# Mutating a nanobody against MraZ

The target was MraZ, a transcriptional regulator from Bacillota.

Target sequence: MFIGEYSHVLDAKGRMFMPAKFRDELGEKFIVTIGLDRCLFVFPTETFQIYKEKLDAISLANRDARNFTRFFFAGAGECELDKQGRIMLPQKLRTYARLEKDVTVVGVSGRIELWNTEDWEKEHSIENFSPDEFSEKMELLGF

The site was a largely hydrophobic surface formed by MraZ helix residues Y51, L55, I58, F68 and F72, with F41 on a strand and L36 in a loop. It also included polar K54, N62, D64 and R111.

Starting nanobody: EVQLVESGGGVVQPGGSLRLSCVASRIIFSLDFMAWYRQTPGNQRDWLATIVFFGITFYADSVKGRFTVSRDNAKNTVYLQMNSLRPEDTALYYCRDLLRDYWGQGTLVTVSS

Backbone model:
Amino acid sequence: MFIGEYSHVLDAKGRMFMPAKFRDELGEKFIVTIGLDRCLFVFPTETFQIYKEKLDAISLANRDARNFTRFFFAGAGECELDKQGRIMLPQKLRTYARLEKDVTVVGVSGRIELWNTEDWEKEHSIENFSPDEFSEKMELLGF
Amino acid sequence: EVQLVESGGGVVQPGGSLRLSCVASRIIFSLDFMAWYRQTPGNQRDWLATIVFFGITFYADSVKGRFTVSRDNAKNTVYLQMNSLRPEDTALYYCRDLLRDYWGQGTLVTVSS
């Protein structure tokens, strides 16, 4: 279970430390994908595999679920922590989430979120997320 | 052991509304994949709606626009708001934890004049 808010900095190569409290549960390999409101989502591989299985089952019967699942998997990539506990964020993902220097790292139970710190402070919290707005944003992005 | 408890069922007139609740045990520490089903006398449980992580929702065509699934993580509870109810919505309604494959006991909804 991931809990808390941490501030970290990206280096020139696009690396940042993962909070030490998160590293054991996250594991050595994990999944990073595009999230809502220009953030990134980080999942332990085991959690992501379970979510994949459940989404695939829903997608068999539902077009909206197929569209979301396609977006969720197409935007996802495997990542690793280096020996110093840093994640290398691919440039495409950094561009999507506007991650340049200051990153706010947030634990949200089963996942970690990576936010541009200025964006995070403007929004205050993830509780402003709307399920219907997310579906609409997915359609607007062509997913 | 009981992990999910549905409530809020009852008798309602056509066109009416009901809100069902599904309270999850504290062992269910996340509501990341929760669903509602219903069962008519034909013995087949029909999927109605799913709420997944981030609160993203999916609906069966038969209820889309009339039913809304939501959740309150602080209360460890999932809701099904049912509007514009029809006689064919009469069924036993179940909530299900899709991650752990737990089912509730069901709550009966009867739509009749």
């Amino acid at each position: 279970m991931f809990i808390g808010e941490y501030s970290h900095v990206l280096d020139a190569k696009g690396r940042m430390f993962m909070p030490a409290k998160f590293r054991d549960e996250l594991g050595e390999k994990f999944i990073v994908t595009i999230g809502l409101d220009r953030c990134l989502f980080v999942f332990p591989t085991e959690t992501f595999q379970i979510y994949k299985e459940k989404l695939d089952a829903i997608s068999l019967a539902n077009r909206d679920a197929r569209n979301f699942t396609r977006f969720f998997f197409a935007g996802a990539g495997e990542c690793e922590l280096d020996k110093q506990g840093r994640i290398m964020l691919p440039q495409k993902l950094r561009t999507y989430a506007r991650l340049e220097k200051d990153v706010t790292v947030v634990g949200v139970s089963g996942r970690i979120e990576l936010w541009n710190t200025e964006d995070w402070e403007k929004e205050h919290s993830i509780e402003n997320f709307s399920p219907d707005e997310f579906s609409e944003k997915m359609e607007l992005l062509g997913f | 052991e009981v992990q999910l408890v549905e409530s809020g069922g009852g008798v309602v007139q056509p066109g009416g509304s009901l809100r069902l609740s599904c309270v999850a045990s504290r062992i269910i520490f996340s509501l990341d994949f929760m669903a509602w089903y219903r069962q008519t006398p034909g013995n087949q449980r029909d999927w109605l709606a799913t709420i997944v992580f981030f609160g993203i929702t999916f609906y069966a065509d038969s209820v889309k626009g009339r039913f809304t699934v939501s959740r309150d993580n602080a209360k460890n509870t999932v809701y099904l708001q049912m509007n514009s109810l029809r006689p064919e919505d009469t069924a036993l309604y179940y909530c299900r934890d899709l991650l752990r494959d737990y089912w509730g006991q069901g709550t009966l909804v009867t739509v009749s004049s």

Numbering runs sequentially along each chain and follows no antibody scheme. Every structure was modeled, and every binding outcome is a prediction drawn from those models rather than a measurement.

## 1. F33Y and L98A

When F33Y and L98A were made in the starting binder, predicted binding went down sharply. In CDR1, F33 had rested against target Y51, K54, L55 and I58, while in CDR3 the L98 backbone hydrogen-bonded to target K54. No reliable pose emerged. An added hydroxyl may suit that mostly nonpolar patch poorly, but the mutations were not tested separately.

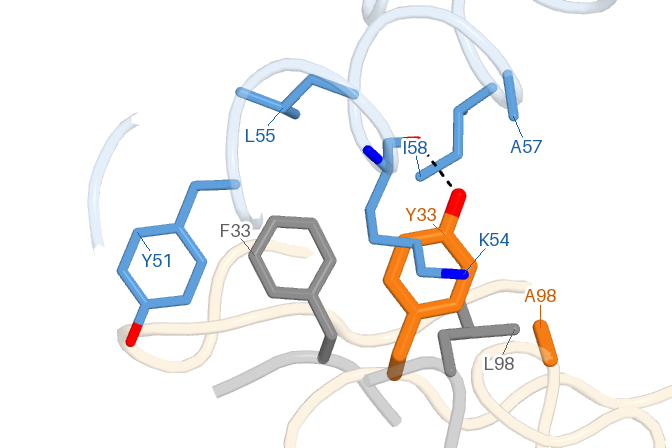
F33Y and L98A near target Y51, K54 and I58, with old side chains gray, new ones orange and target residues blue. Throughout, dashed lines are the polar contacts of just the one model drawn; the text counts only contacts that most of the models share.

## 2. D32R and G55V

Consider D32R with G55V, which hurt predicted binding badly and left the pose uncertain. CDR1 residue D32 had hydrogen-bonded to target Y51, while G55 in CDR2 had no steady partner. Arginine may have been repelled by nearby target R111, or valine may have strained the loop.

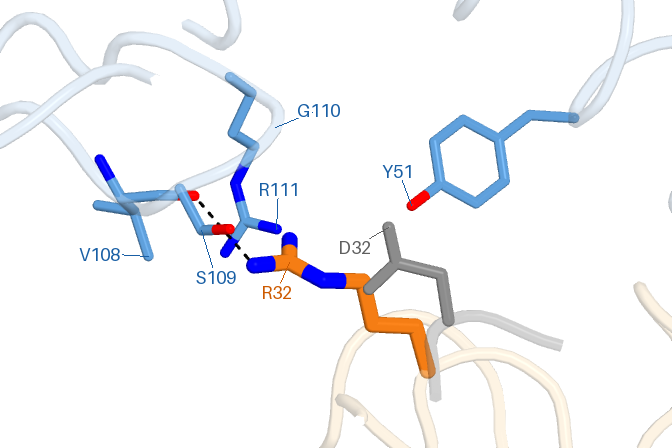
D32R near target Y51, S109 and R111.

## 3. V52I and T57P

Binding was modeled for V52I with T57P, which helped, and both CDR2 mutations were carried forward. V52 had only grazed target I58, whereas the longer isoleucine reached target F68. Position 57 made no steady contact before or after. Better hydrophobic filling, a loop stiffened by proline, or both could explain the gain.

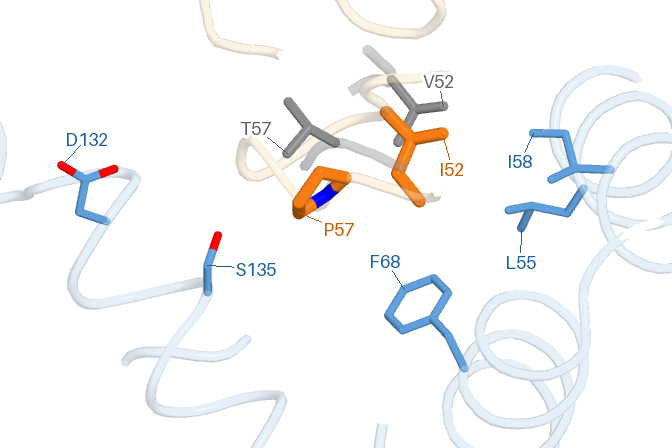
V52I and T57P with target L55, I58 and F68.

## 4. D32W and F54W

With D32W and F54W, predicted affinity fell below that of the best design so far. W32 lay against target Y51 and R111 but lacked the aspartate's hydrogen bond to Y51. In CDR2, W54 kept target L36 and F41 and added G35, F68 and F72. The pose shifted, and binder F53 lost target Y51, so the added bulk may have displaced useful contacts.

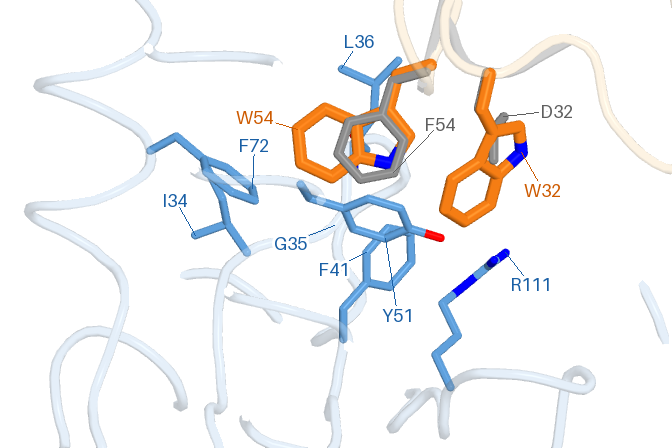
D32W and F54W near target L36, F41, Y51 and R111, with the old binder laid onto the new pose.

## 5. G55Y and F58I

For the G55Y and F58I variant, predicted affinity declined. Y55 reached target L36, but CDR2 position 58 exchanged target I58, D64, A65 and F68 for N62 alone. The binder moved, bringing its I28 against target M1 and I3 while its W47, T50 and F53 lost contacts. The new packing apparently did not make up for the old.

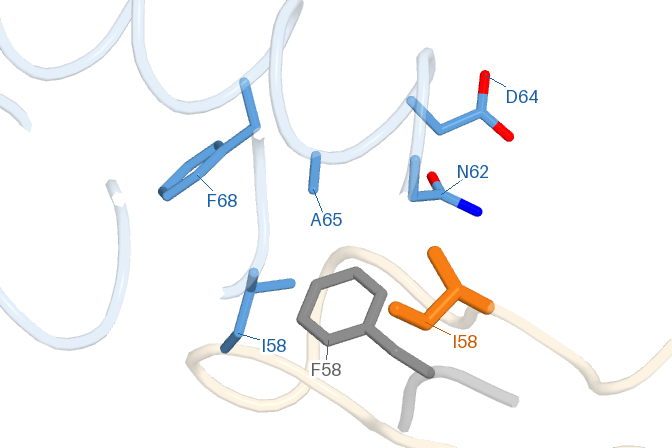
F58I beside target I58, N62, D64, A65 and F68.

## 6. I52A and L99W

As a variant of the best design so far, I52A with L99W was predicted to be a far weaker binder. I52 had touched target F68, and CDR3 residue L99 target Y51. The variant could not be placed reliably. Alanine may have left a gap, and tryptophan may have crowded the helix.

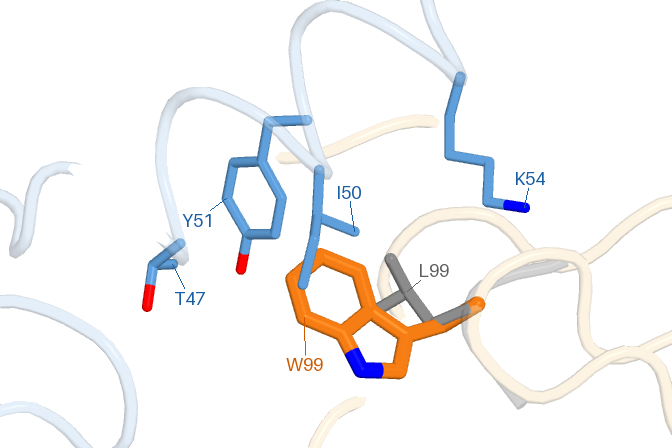
L99W near target I50, Y51 and K54, with the variant laid onto the earlier pose.

## 7. I52V and F58S

When I52V and F58S were made, predicted binding dropped steeply, with no dependable pose. Both mutations shortened side chains that had met target F68. Valine had been tolerated in the starting design, which casts suspicion on replacing the aromatic ring with small, polar serine, although that change was not isolated.

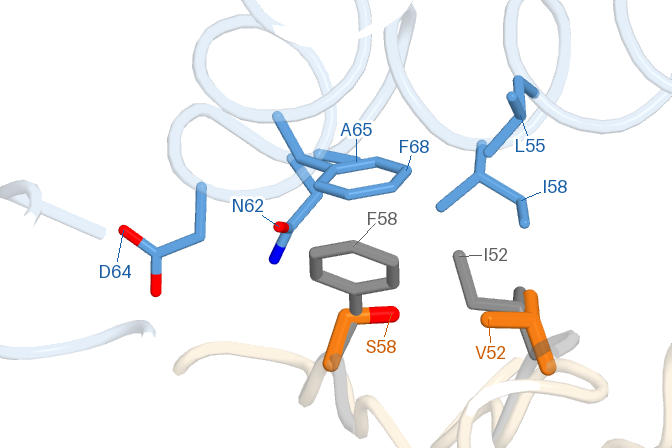
I52V and F58S near target I58, A65 and F68, overlaid on the earlier pose.

## 8. F54D and I56P

Consider F54D with I56P, which greatly hurt predicted binding and left no convincing complex. F54 had contacted target L36 and F41, and its CDR2 neighbor I56 target F68 and M138. Burying a charge among nonpolar residues was probably costly, and another proline beside binder P57 may have distorted the loop.

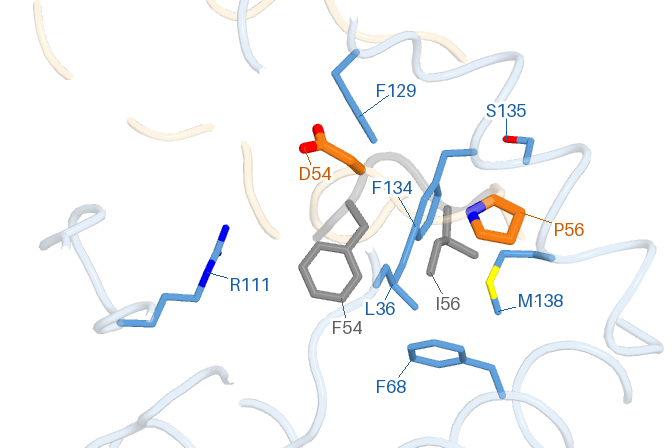
F54D and I56P near target L36, F68 and M138, overlaid on the earlier pose.

## 9. T50E and F54Y

Binding was modeled for T50E with F54Y, which hurt it severely. CDR2 residue T50 had leaned on target I58, and F54 on target L36 and F41. The new contacts were uncertain, but the carboxylate and the hydroxyl may each have lacked a polar partner there.

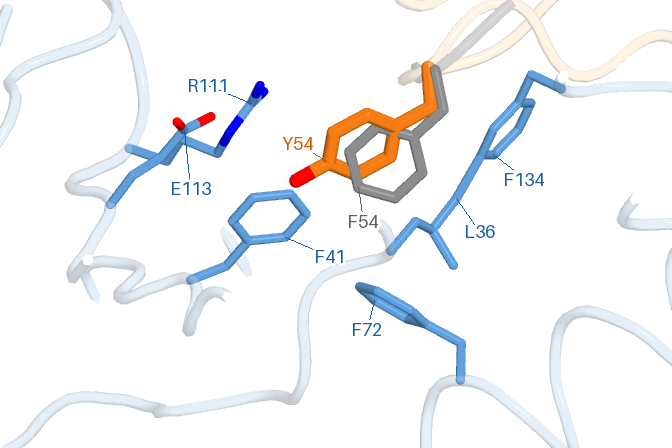
F54Y near target L36, F41 and F72, overlaid on the earlier pose.

## 10. F54M and I56V

With F54M and I56V, predicted affinity rose, and both were kept. M54 retained target L36 and F41 and added G35, F68 and F72. V56 held target F68 but released M138. As the pose adjusted, binder F53 traded target L55 for F43.

Tryptophan at 54 had reached the same residues in a variant that fared worse, so reach alone did not explain the result. Flexible methionine may have fitted more comfortably, though the accompanying mutations also differed.

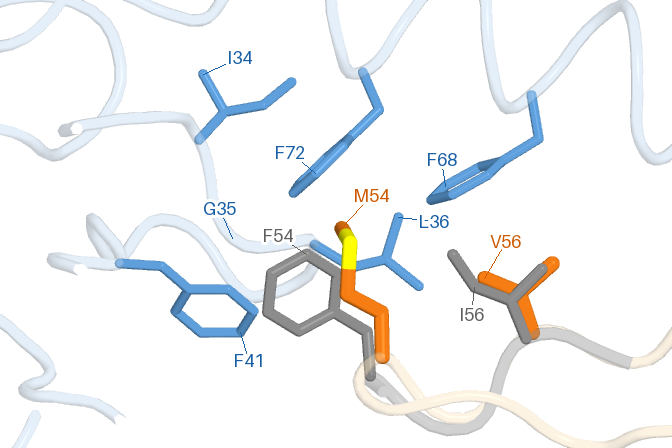
F54M and I56V with target L36, F41, F68 and F72, with the old binder laid onto the new pose.

## 11. Y59R

For the Y59R variant, predicted affinity improved, making it the best design so far. This CDR2 position kept its backbone hydrogen bond to target N62 and gained packing against P131.

The binder resettled: G55 formed a backbone-to-backbone hydrogen bond with target F129, V56 met target F134, and F53 regained target L55. Binder T50 and I52 lost target I58 and L55 respectively, and framework K64 lost its salt bridge to target D64. Arginine formed no salt bridge itself, so its benefit plausibly came from closer engagement of the target's F129 to F134 stretch.

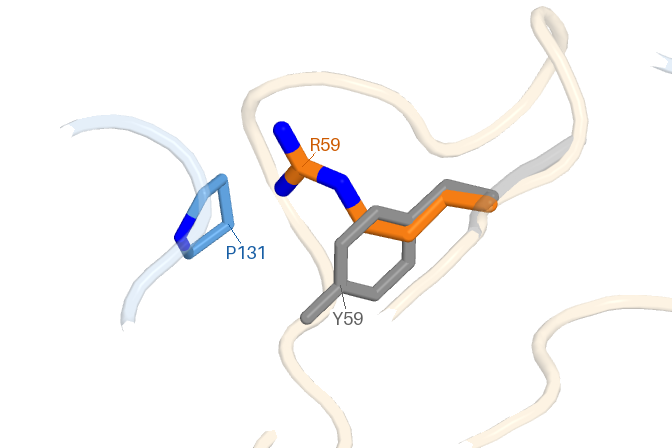
Y59R beside target P131, with the old binder laid onto the new pose.

## 12. D32K

As a variant of the best design so far, D32K was a much weaker predicted binder, without a trustworthy pose. By then, D32 had a salt bridge to target R111 as well as its hydrogen bond to Y51. Lysine put a positive charge where a negative one had paired with arginine, suggesting repulsion, consistent with the earlier D32R variant.

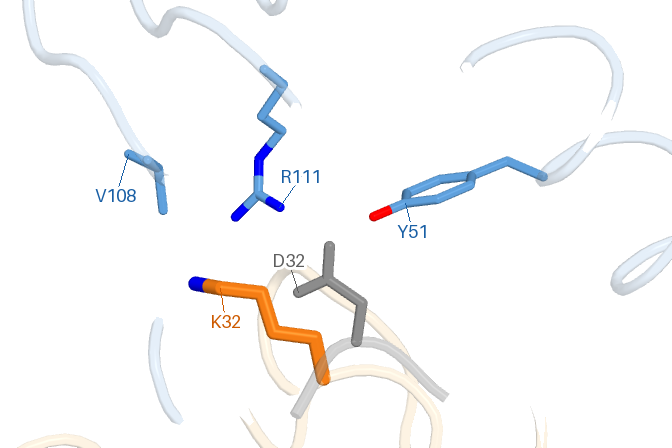
D32K near target Y51 and R111, overlaid on the earlier pose.

## 13. F33W and G55M

When F33W and G55M were made, predicted binding went far down, and no pose was well supported. Tryptophan may have been too large for the place F33 occupied against target Y51, K54, L55 and I58. Methionine may have disfavored the backbone shape that let G55 bond to target F129.

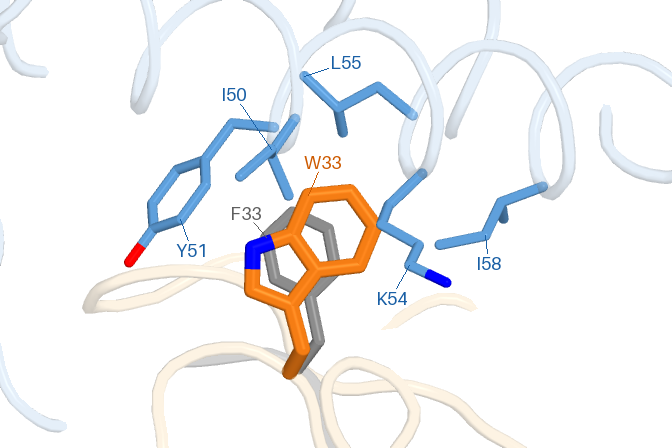
F33W near target Y51, K54, L55 and I58, overlaid on the earlier pose.

## 14. I52F and P57K

Consider I52F with P57K, which hurt predicted binding heavily. I52 had sat against target F68, and P57 had come to rest on target F129 and P131. With the new arrangement unresolved, crowding by phenylalanine and loss of proline's rigidity both remained possible causes.

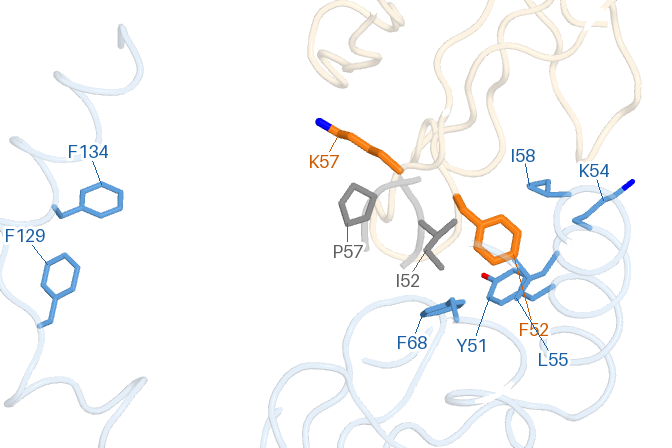
I52F and P57K with target L55, F68, F129 and F134.

## 15. T50W and R59M

Binding was modeled for T50W with R59M, which weakened it greatly. T50 had only brushed target I58, whereas W50 covered I58, A61 and N62. M59 lost the hydrogen bond to target N62 and the contact with P131. Binder K64 regained its salt bridge to target D64, but D32 lost its bridge to target R111, F33 left target I58, and G55 lost its bond to target F129. Those losses apparently outweighed the gains.

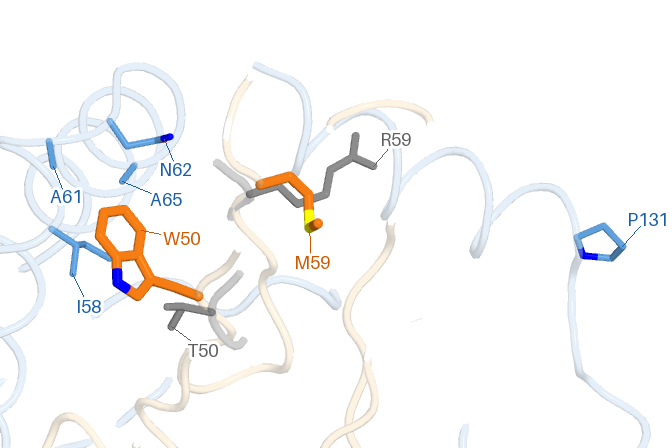
T50W and R59M with target I58, A61, N62 and P131.

## 16. V56M and L99D

With V56M and L99D, predicted affinity fell sharply. M56 kept target F68 but lost F134, while D99 gave up target Y51 and formed a salt bridge with K54. Binder K64 again paired with target D64, but D32 lost its bridge to target R111, and both G55 and P57 lost their hold on target F129. New salt bridges again seemed a poor exchange for these contacts.

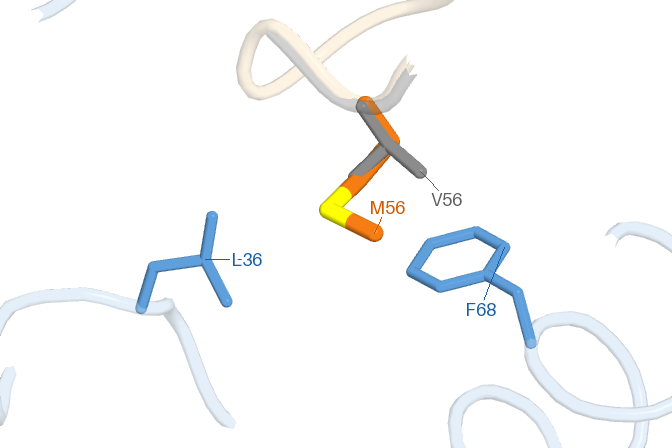
V56M near target L36 and F68, with the old binder laid onto the new pose.

## The final design and what MraZ favors

The best design overall was variant 11, carrying V52I, F54M, I56V, T57P and Y59R, all in CDR2. It was predicted to bind far better than the start, with a confidently modeled interface.

Final sequence: EVQLVESGGGVVQPGGSLRLSCVASRIIFSLDFMAWYRQTPGNQRDWLATIIFMGVPFRADSVKGRFTVSRDNAKNTVYLQMNSLRPEDTALYYCRDLLRDYWGQGTLVTVSS

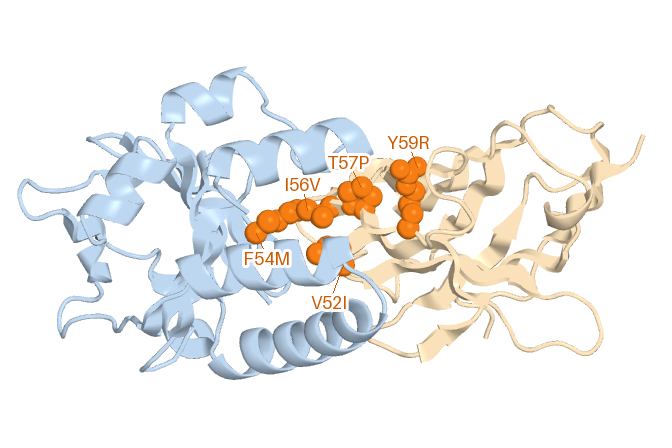
The final complex, with MraZ pale blue, the binder pale orange and side chains that differ from the start as orange spheres.

The predictions favored a hydrophobic CDR2 gathered around target F68: isoleucine at 52, aromatic rings at 53 and 58, flexible methionine at 54 and compact valine at 56. Binder G55, P57 and R59 extended the interface onto the target loop bearing F129 and P131. Outside CDR2, they favored acidic D32 facing target Y51 and R111, with binder F33 and L99 against target Y51 and K54.

The clearest thing to avoid was a positive charge at binder position 32. Less certainly, because the mutations came in pairs, the predictions disfavored polar groups at 54, a much smaller or larger residue at 52, replacing G55, removing the ring at 58, and tryptophan at the positions tried. Added contacts tended to accompany better predicted binding only when the established core of the interface survived.